# Fitting a nanobody to a Tsukamurella DUF600 family protein

This site on a DUF600 family protein from Tsukamurella mixes greasy side chains, acidic groups and exposed backbone across strands, loops and a helix. A nanobody must cover the nonpolar patches while paying for every polar group it takes away from water. All structures and binding effects here are computed, not measured.

Target sequence: MDPEKVSSLQEQAARSLFEAVNSLDEWQSAEFRFEIVGGYASEATLVDGDPNIVSAPIDIGGWLYELRTEMATPSGPWFTCTLSLTPSGEFGYNFDYDTEPKWDGGPRPSDDEYERDLQEFPRSQEDVPEWFPSNLSERS

Starting nanobody: QVQLVESGGGLVRTGGSLRLSCAASGSIYPIGRVKWYRQAPGLQREWIATIEGDGDTDYASSVEGRFTGSRENEETVYLYLNNLEPEDTAVYYCEVRFEGLPLSYWGQGTQVTVSS

Computed backbone of the complex, before any changes:
Amino acid sequence: MDPEKVSSLQEQAARSLFEAVNSLDEWQSAEFRFEIVGGYASEATLVDGDPNIVSAPIDIGGWLYELRTEMATPSGPWFTCTLSLTPSGEFGYNFDYDTEPKWDGGPRPSDDEYERDLQEFPRSQEDVPEWFPSNLSERS
Amino acid sequence: QVQLVESGGGLVRTGGSLRLSCAASGSIYPIGRVKWYRQAPGLQREWIATIEGDGDTDYASSVEGRFTGSRENEETVYLYLNNLEPEDTAVYYCEVRFEGLPLSYWGQGTQVTVSS
Repeated sequence: MDPEKVSSLQEQAARSLFEAVNSLDEWQSAEFRFEIVGGYASEATLVDGDPNIVSAPIDIGGWLYELRTEMATPSGPWFTCTLSLTPSGEFGYNFDYDTEPKWDGGPRPSDDEYERDLQEFPRSQEDVPEWFPSNLSERS
Repeated sequence: QVQLVESGGGLVRTGGSLRLSCAASGSIYPIGRVKWYRQAPGLQREWIATIEGDGDTDYASSVEGRFTGSRENEETVYLYLNNLEPEDTAVYYCEVRFEGLPLSYWGQGTQVTVSS
């Protein structure tokens, strides 16, 4: 992991989200939620908990995809990233390595996206989340 | 909100037509390859069409000759559904790969219902 690259990616994503929400008259919090397995992604931008206020640029997803690669450990990568903002420009990150993504109510990834994730981020069986499909090749 | 939205679904009679759209906005990356899928209740998700970044198209045999995909611009792809039959009733999804990103994104789907 390169700490300078991690910091730069986090700052670029936060700046882009701030630019997307800064034109709003009154808001107290903004949140960008990014869910990913393999190459399958889902994202939502919430302003004061409302997902229908603004759309964030796809660029943020690209930076968070790279961030996931940089942050991955021998035990695997995170699956959900939440970037939070306030009107003052303060930002924070939360990374979830354990919880199954909800995909914003859309379809879950196909089994080959889970296989891709395990190939890109090799880990021991005990580090594979329980919600990953079992015996991916055998279950299809 | 998700920047990728399917729309154009609805209720039509047998023999009717619909135009579905798969649209993305706010991206510096153009839409690349788009795949369309559908899923009826209790059935597996079925691939139905691919529209390549260069405009080339490919269709499942179940829809070939009736469905036509086209690229409107860098942000929007259409799927024209003609001569619809009750068996076409399903939720229709688009899967988008943007140029320059190694990611696929899926919309939440649009319902198509074909009545007798």

Numbering is sequential along each chain, with no antibody scheme. Mutations are always in the nanobody, and each variant is built on the baseline, the best design so far.

## CDR3 and CDR1 against strand and helix

Problem: Does L103Y with Y105D cost anything in predicted binding?

Solution: Yes, a great deal, and no reliable pose emerges. In the baseline CDR3, Leu103 rests on the target's Gly39 and Tyr65, while Tyr105 lies against its Ala41 and Glu43 and hydrogen-bonds to the latter. Both replacements add polarity, and either could be responsible.

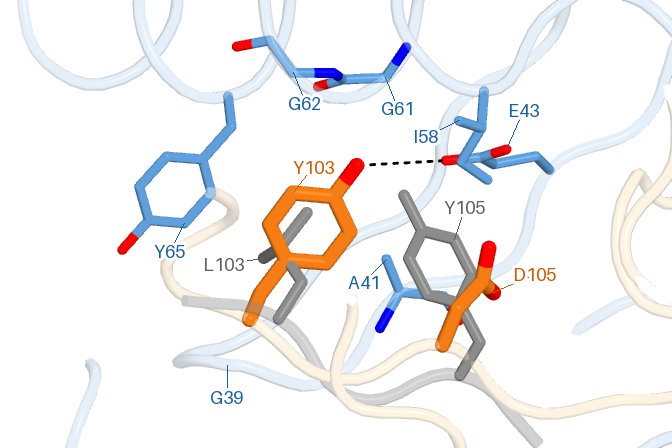
L103Y and Y105D near target Ala41, Glu43 and Tyr65, with old side chains gray, new ones orange and target residues blue. Throughout, dashed lines are the polar contacts of just the one model drawn; only those that persist from model to model count as bonds in the text.

Problem: Does S27Y with L103N leave predicted binding unchanged?

Solution: No, it falls steeply, leaving the placement uncertain. Ser27 in CDR1 originally touches the target's Ile58. Tyrosine might crowd that spot, or asparagine might be too polar to replace Leu103; the pair cannot tell us which.

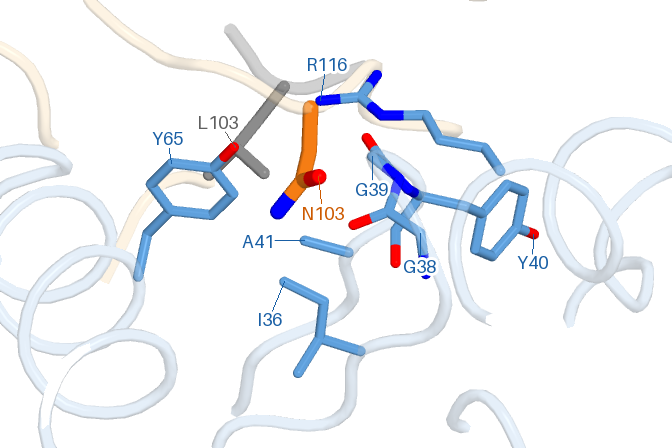
L103N, overlaid on the earlier design's pose, near target Gly39, Ala41 and Tyr65.

Problem: Would the S27T, Y105N variant bind more weakly than the baseline, or more strongly?

Solution: Much more weakly, by prediction, with no dependable pose. Threonine is a modest change beside target Ile58, whereas asparagine removes the ring covering target Ala41 and Glu43. That makes Y105N the likelier cause, though unproven.

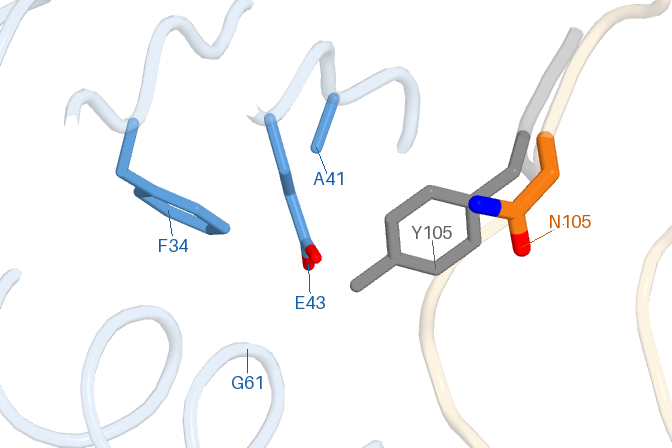
Y105N near target Phe34, Ala41 and Glu43.

Problem: Would Y105K bind less well than the baseline?

Solution: Yes, far less well in the model, which finds no convincing arrangement. Lysine could in principle pair with the target's Glu43, but opposite charge apparently cannot replace tyrosine's flat surface and well-placed hydroxyl.

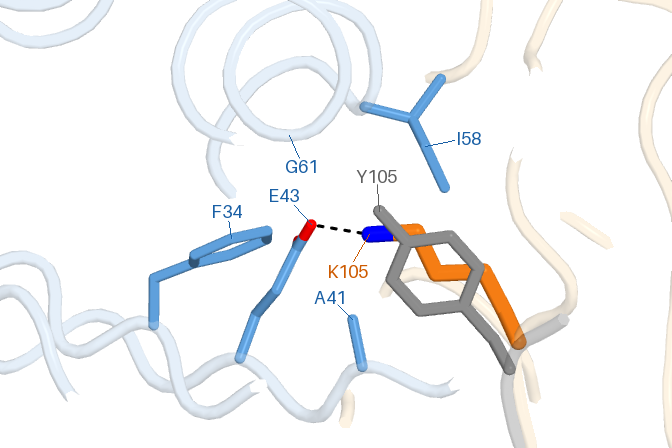
Y105K near target Ala41, Glu43 and Ile58.

Problem: Does F98Y carry a predicted cost?

Solution: No, binding is expected to hold about level. Phe98 in CDR3 leans on the target's Ile58, while Tyr98 makes no lasting target contact, so that touch seems dispensable here. The baseline keeps phenylalanine.

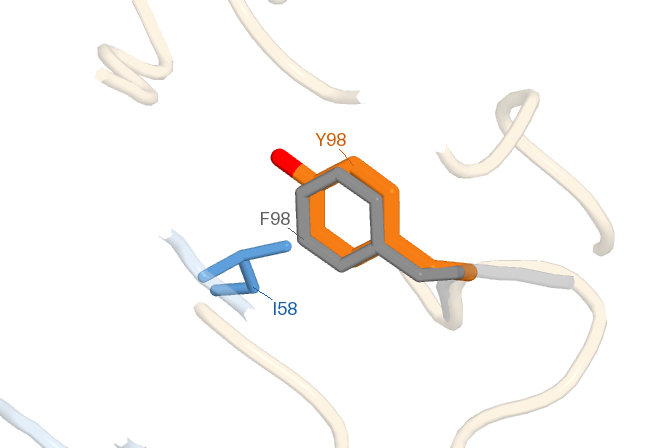
F98Y beside target Ile58.

Problem: Does Y105D alone leave computed binding unchanged?

Solution: No, it drops sharply and the pose becomes unreliable. Aspartate gives up the ring and would bring negative charge toward the target's Glu43. This mutation is therefore enough to account for the L103Y, Y105D result.

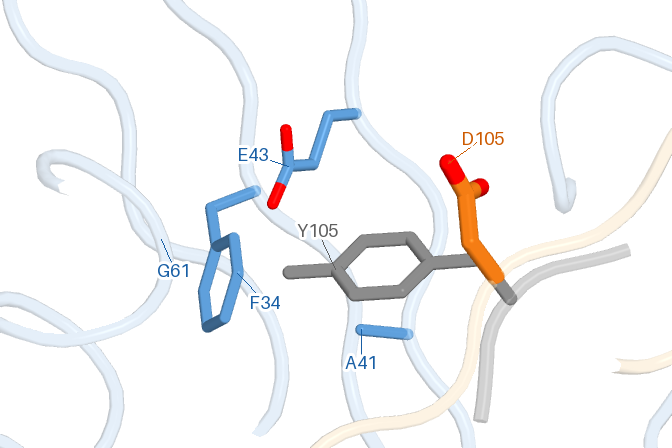
Y105D near target Phe34, Ala41 and Glu43.

Problem: Is the S104L, Y105I variant expected to bind more weakly or more strongly?

Solution: Far more weakly, most likely, with no trustworthy pose. Ser104 pairs its backbone with the target's Gly39 and Ala41, something leucine could also do. Isoleucine cannot reproduce Tyr105's hydrogen bond to target Glu43, so suspicion falls there, although neither mutation is isolated.

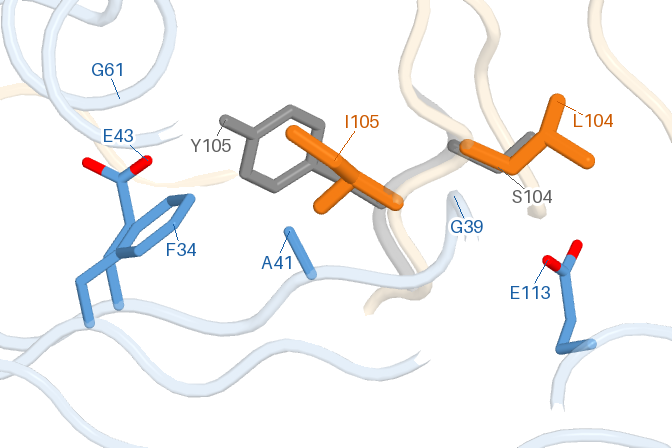
S104L and Y105I, overlaid on the earlier design's pose, near target Gly39, Ala41 and Glu43.

## The CDR1 rim and the CDR3 center

Problem: Would G26S bind less well than the baseline?

Solution: No, it is predicted to bind better and becomes the baseline. Gly26 only grazes the target's Pro57, and Ser26 has no persistent target contact, so contacts do not explain the gain. Serine may restrict CDR1's flexibility.

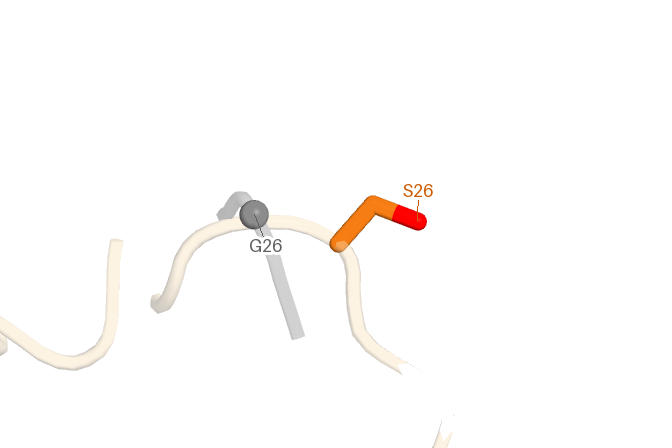
G26S, with no target residue close enough to be drawn.

Problem: Does L103W with Y105W cost any modelled binding?

Solution: Yes, a large amount, and no clear pose remains. Leu103 fits against the target's Gly39, Ala41 and Tyr65, with Tyr105 alongside on target Ala41 and Glu43. Two indole rings may be too bulky here, and tryptophan lacks tyrosine's hydroxyl.

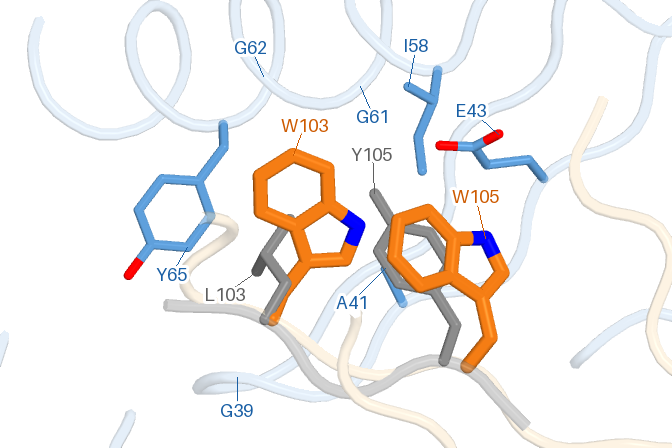
L103W and Y105W near target Ala41, Glu43 and Tyr65.

Problem: Does I28H with Y29R leave predicted binding unchanged?

Solution: No, it rises, and both mutations are carried forward. Position 28 moves from the target's Asp59 to its Pro57. Arg29 keeps the contact Tyr29 had with target Ile58 and adds a salt bridge to Asp59, plausibly a better partner for that acid than isoleucine was. Elsewhere, nanobody Leu103 reaches target Phe34, while nanobody Arg45 stops packing against target Pro107. The credit cannot be divided.

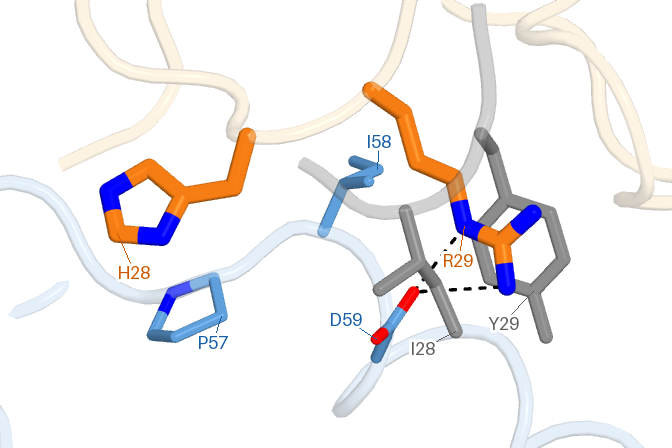
I28H and Y29R beside target Pro57, Ile58 and Asp59.

## CDR3 along the helix and strand edge

Problem: Would L101D bind more weakly than this baseline, or more strongly?

Solution: Much more weakly, the prediction says. Leu101 covers the target's Ile58, while Asp101 has no stable target contact, as might be expected of a charge facing a greasy side chain. Nanobody His28 and Tyr105 also lose touch with target Pro57 and Ile58, respectively. New contacts from nanobody Gln1 to target Glu43, Thr45 and Ala56 do not compensate.

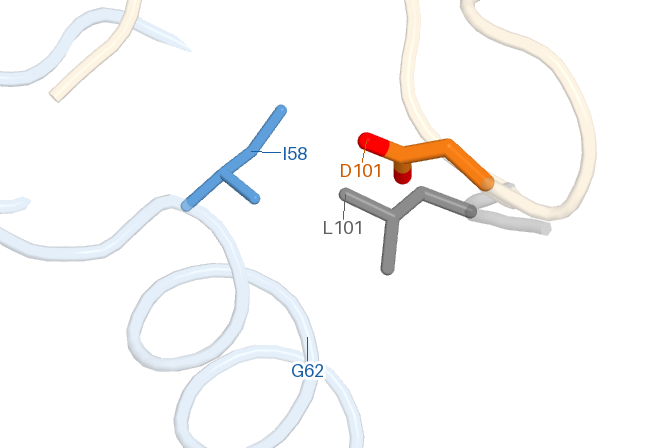
L101D near target Ile58 and Gly62.

Problem: Would L103F bind less well than the baseline?

Solution: No, about as well in the computation, and leucine stays. Phenylalanine keeps leucine's contacts with the target's Phe34, Gly39, Ala41, Gly61 and Tyr65 and extends to Gly62. The hollow seems to accept a ring without rewarding it.

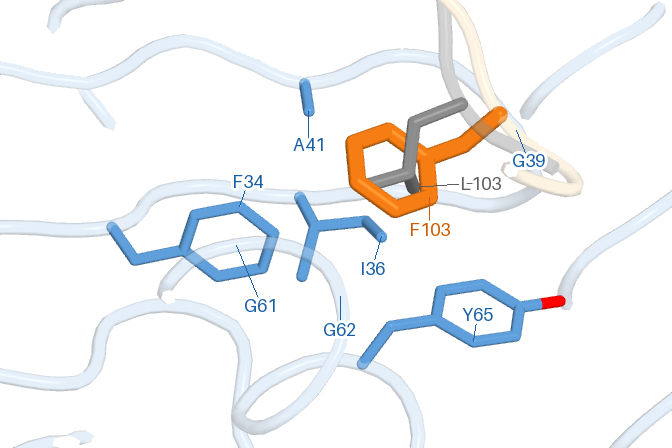
L103F among target Phe34, Ala41, Gly62 and Tyr65.

Problem: Does L103V with S104H cost anything in predicted binding?

Solution: Yes, binding is expected to weaken. The shorter Val103 no longer reaches the target's Phe34 or Gly61, and nanobody His28 loses target Pro57. His104 keeps the backbone pairing, packs against target Gly39 and Tyr40, and hydrogen-bonds to target Glu113. An underfilled hollow may outweigh those additions, but the mutations are not tested separately.

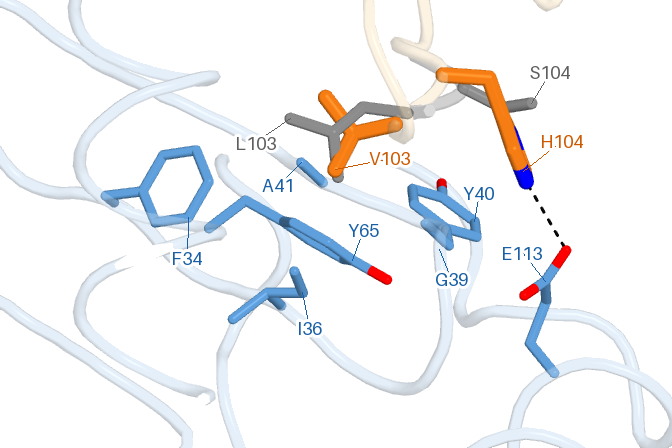
L103V and S104H near target Phe34, Tyr40, Tyr65 and Glu113.

Problem: On the present baseline, does F98Y leave computed binding unchanged?

Solution: No, it goes up, and Tyr98 joins the baseline. This time tyrosine stays against the target's Ile58, as phenylalanine does. No new contact explains the gain. Since the same mutation was neutral earlier, its value may depend on the altered CDR1.

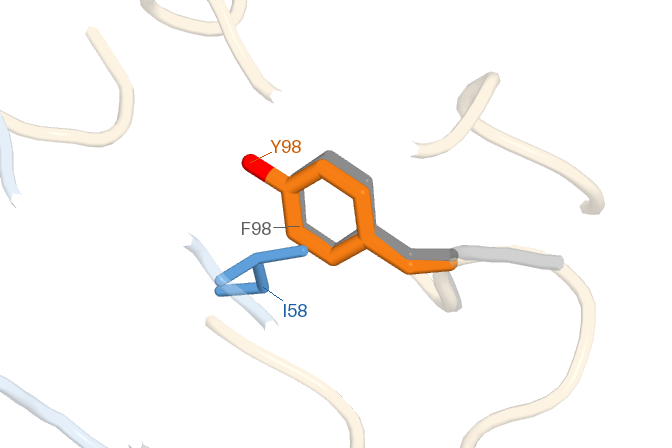
F98Y next to target Ile58.

Problem: Would the L101Q, Y105I variant bind more weakly or more strongly?

Solution: Far more weakly in the model, with no well-defined pose. In the baseline, Leu101 and Tyr105 both touch the target's Ile58. Glutamine makes one of them polar, while isoleucine removes the other's ring and its hydrogen bond to target Glu43. Either change could contribute.

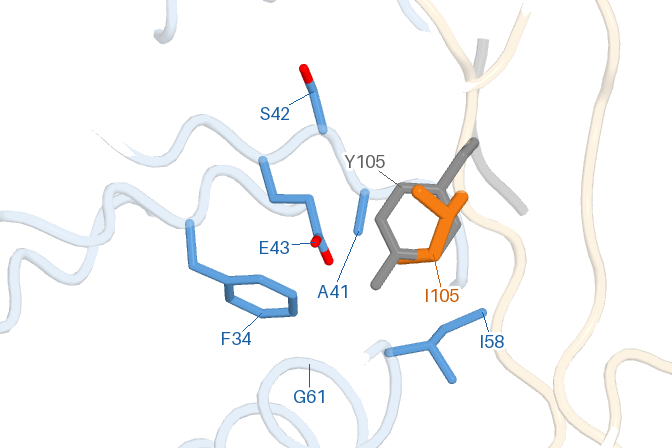
Y105I near target Ala41, Glu43 and Ile58.

Problem: Would H28S with S104V bind less well than the baseline?

Solution: No, it is predicted to bind better, and both mutations are kept. Ser28 still touches the target's Pro57 and adds a hydrogen bond to the backbone of its Ile58. Val104 preserves the backbone pairing with target Gly39 and Ala41 and gains contact with Tyr40; valine's preference for extended backbone may help. Nanobody Glu95 also no longer sits near the like-charged target Glu113. Neither mutation can claim the gain alone.

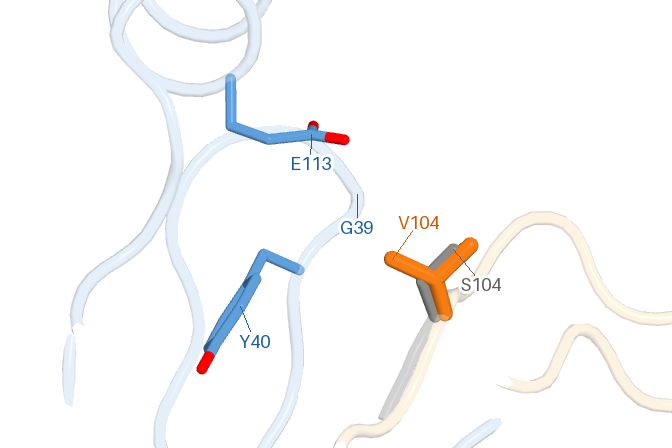
S104V near target Gly39, Tyr40 and Glu113.

## The whole interface

The best design carries G26S, I28S, Y29R, F98Y and S104V. It is predicted to bind far better than the starting nanobody, with a confidently modelled interface in which Ser26 now also hydrogen-bonds to the backbone of target Ile58.

Final nanobody: QVQLVESGGGLVRTGGSLRLSCAASSSSRPIGRVKWYRQAPGLQREWIATIEGDGDTDYASSVEGRFTGSRENEETVYLYLNNLEPEDTAVYYCEVRYEGLPLVYWGQGTQVTVSS

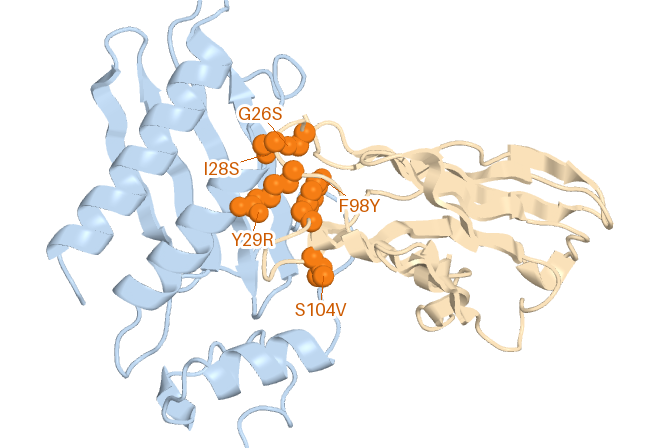
The final complex, with the target pale blue, the nanobody pale orange and side chains that differ from the start as orange spheres.

The predictions favor a CDR3 that pairs its backbone at position 104 with the target's Gly39 and Ala41, with valine there reaching target Tyr40. On one side, position 105 favors tyrosine against target Ala41 and Glu43, since every variant replacing it fares far worse. On the other, position 103 favors leucine or phenylalanine in the hollow lined by target Phe34 and Tyr65.

Around the target's Ile58, the models favor nonpolar cover from Leu101 and, with the revised CDR1, Tyr98. That loop does best with serines at 26 and 28, which reach target backbone, and Arg29 opposite target Asp59. Framework Tyr93 and Trp106, never varied, rest on target Pro107.

The predictions argue most directly against aspartate at 101 and either charge at 105. Shrinking Leu103 or making it polar also looks risky, although that evidence comes only from paired mutations.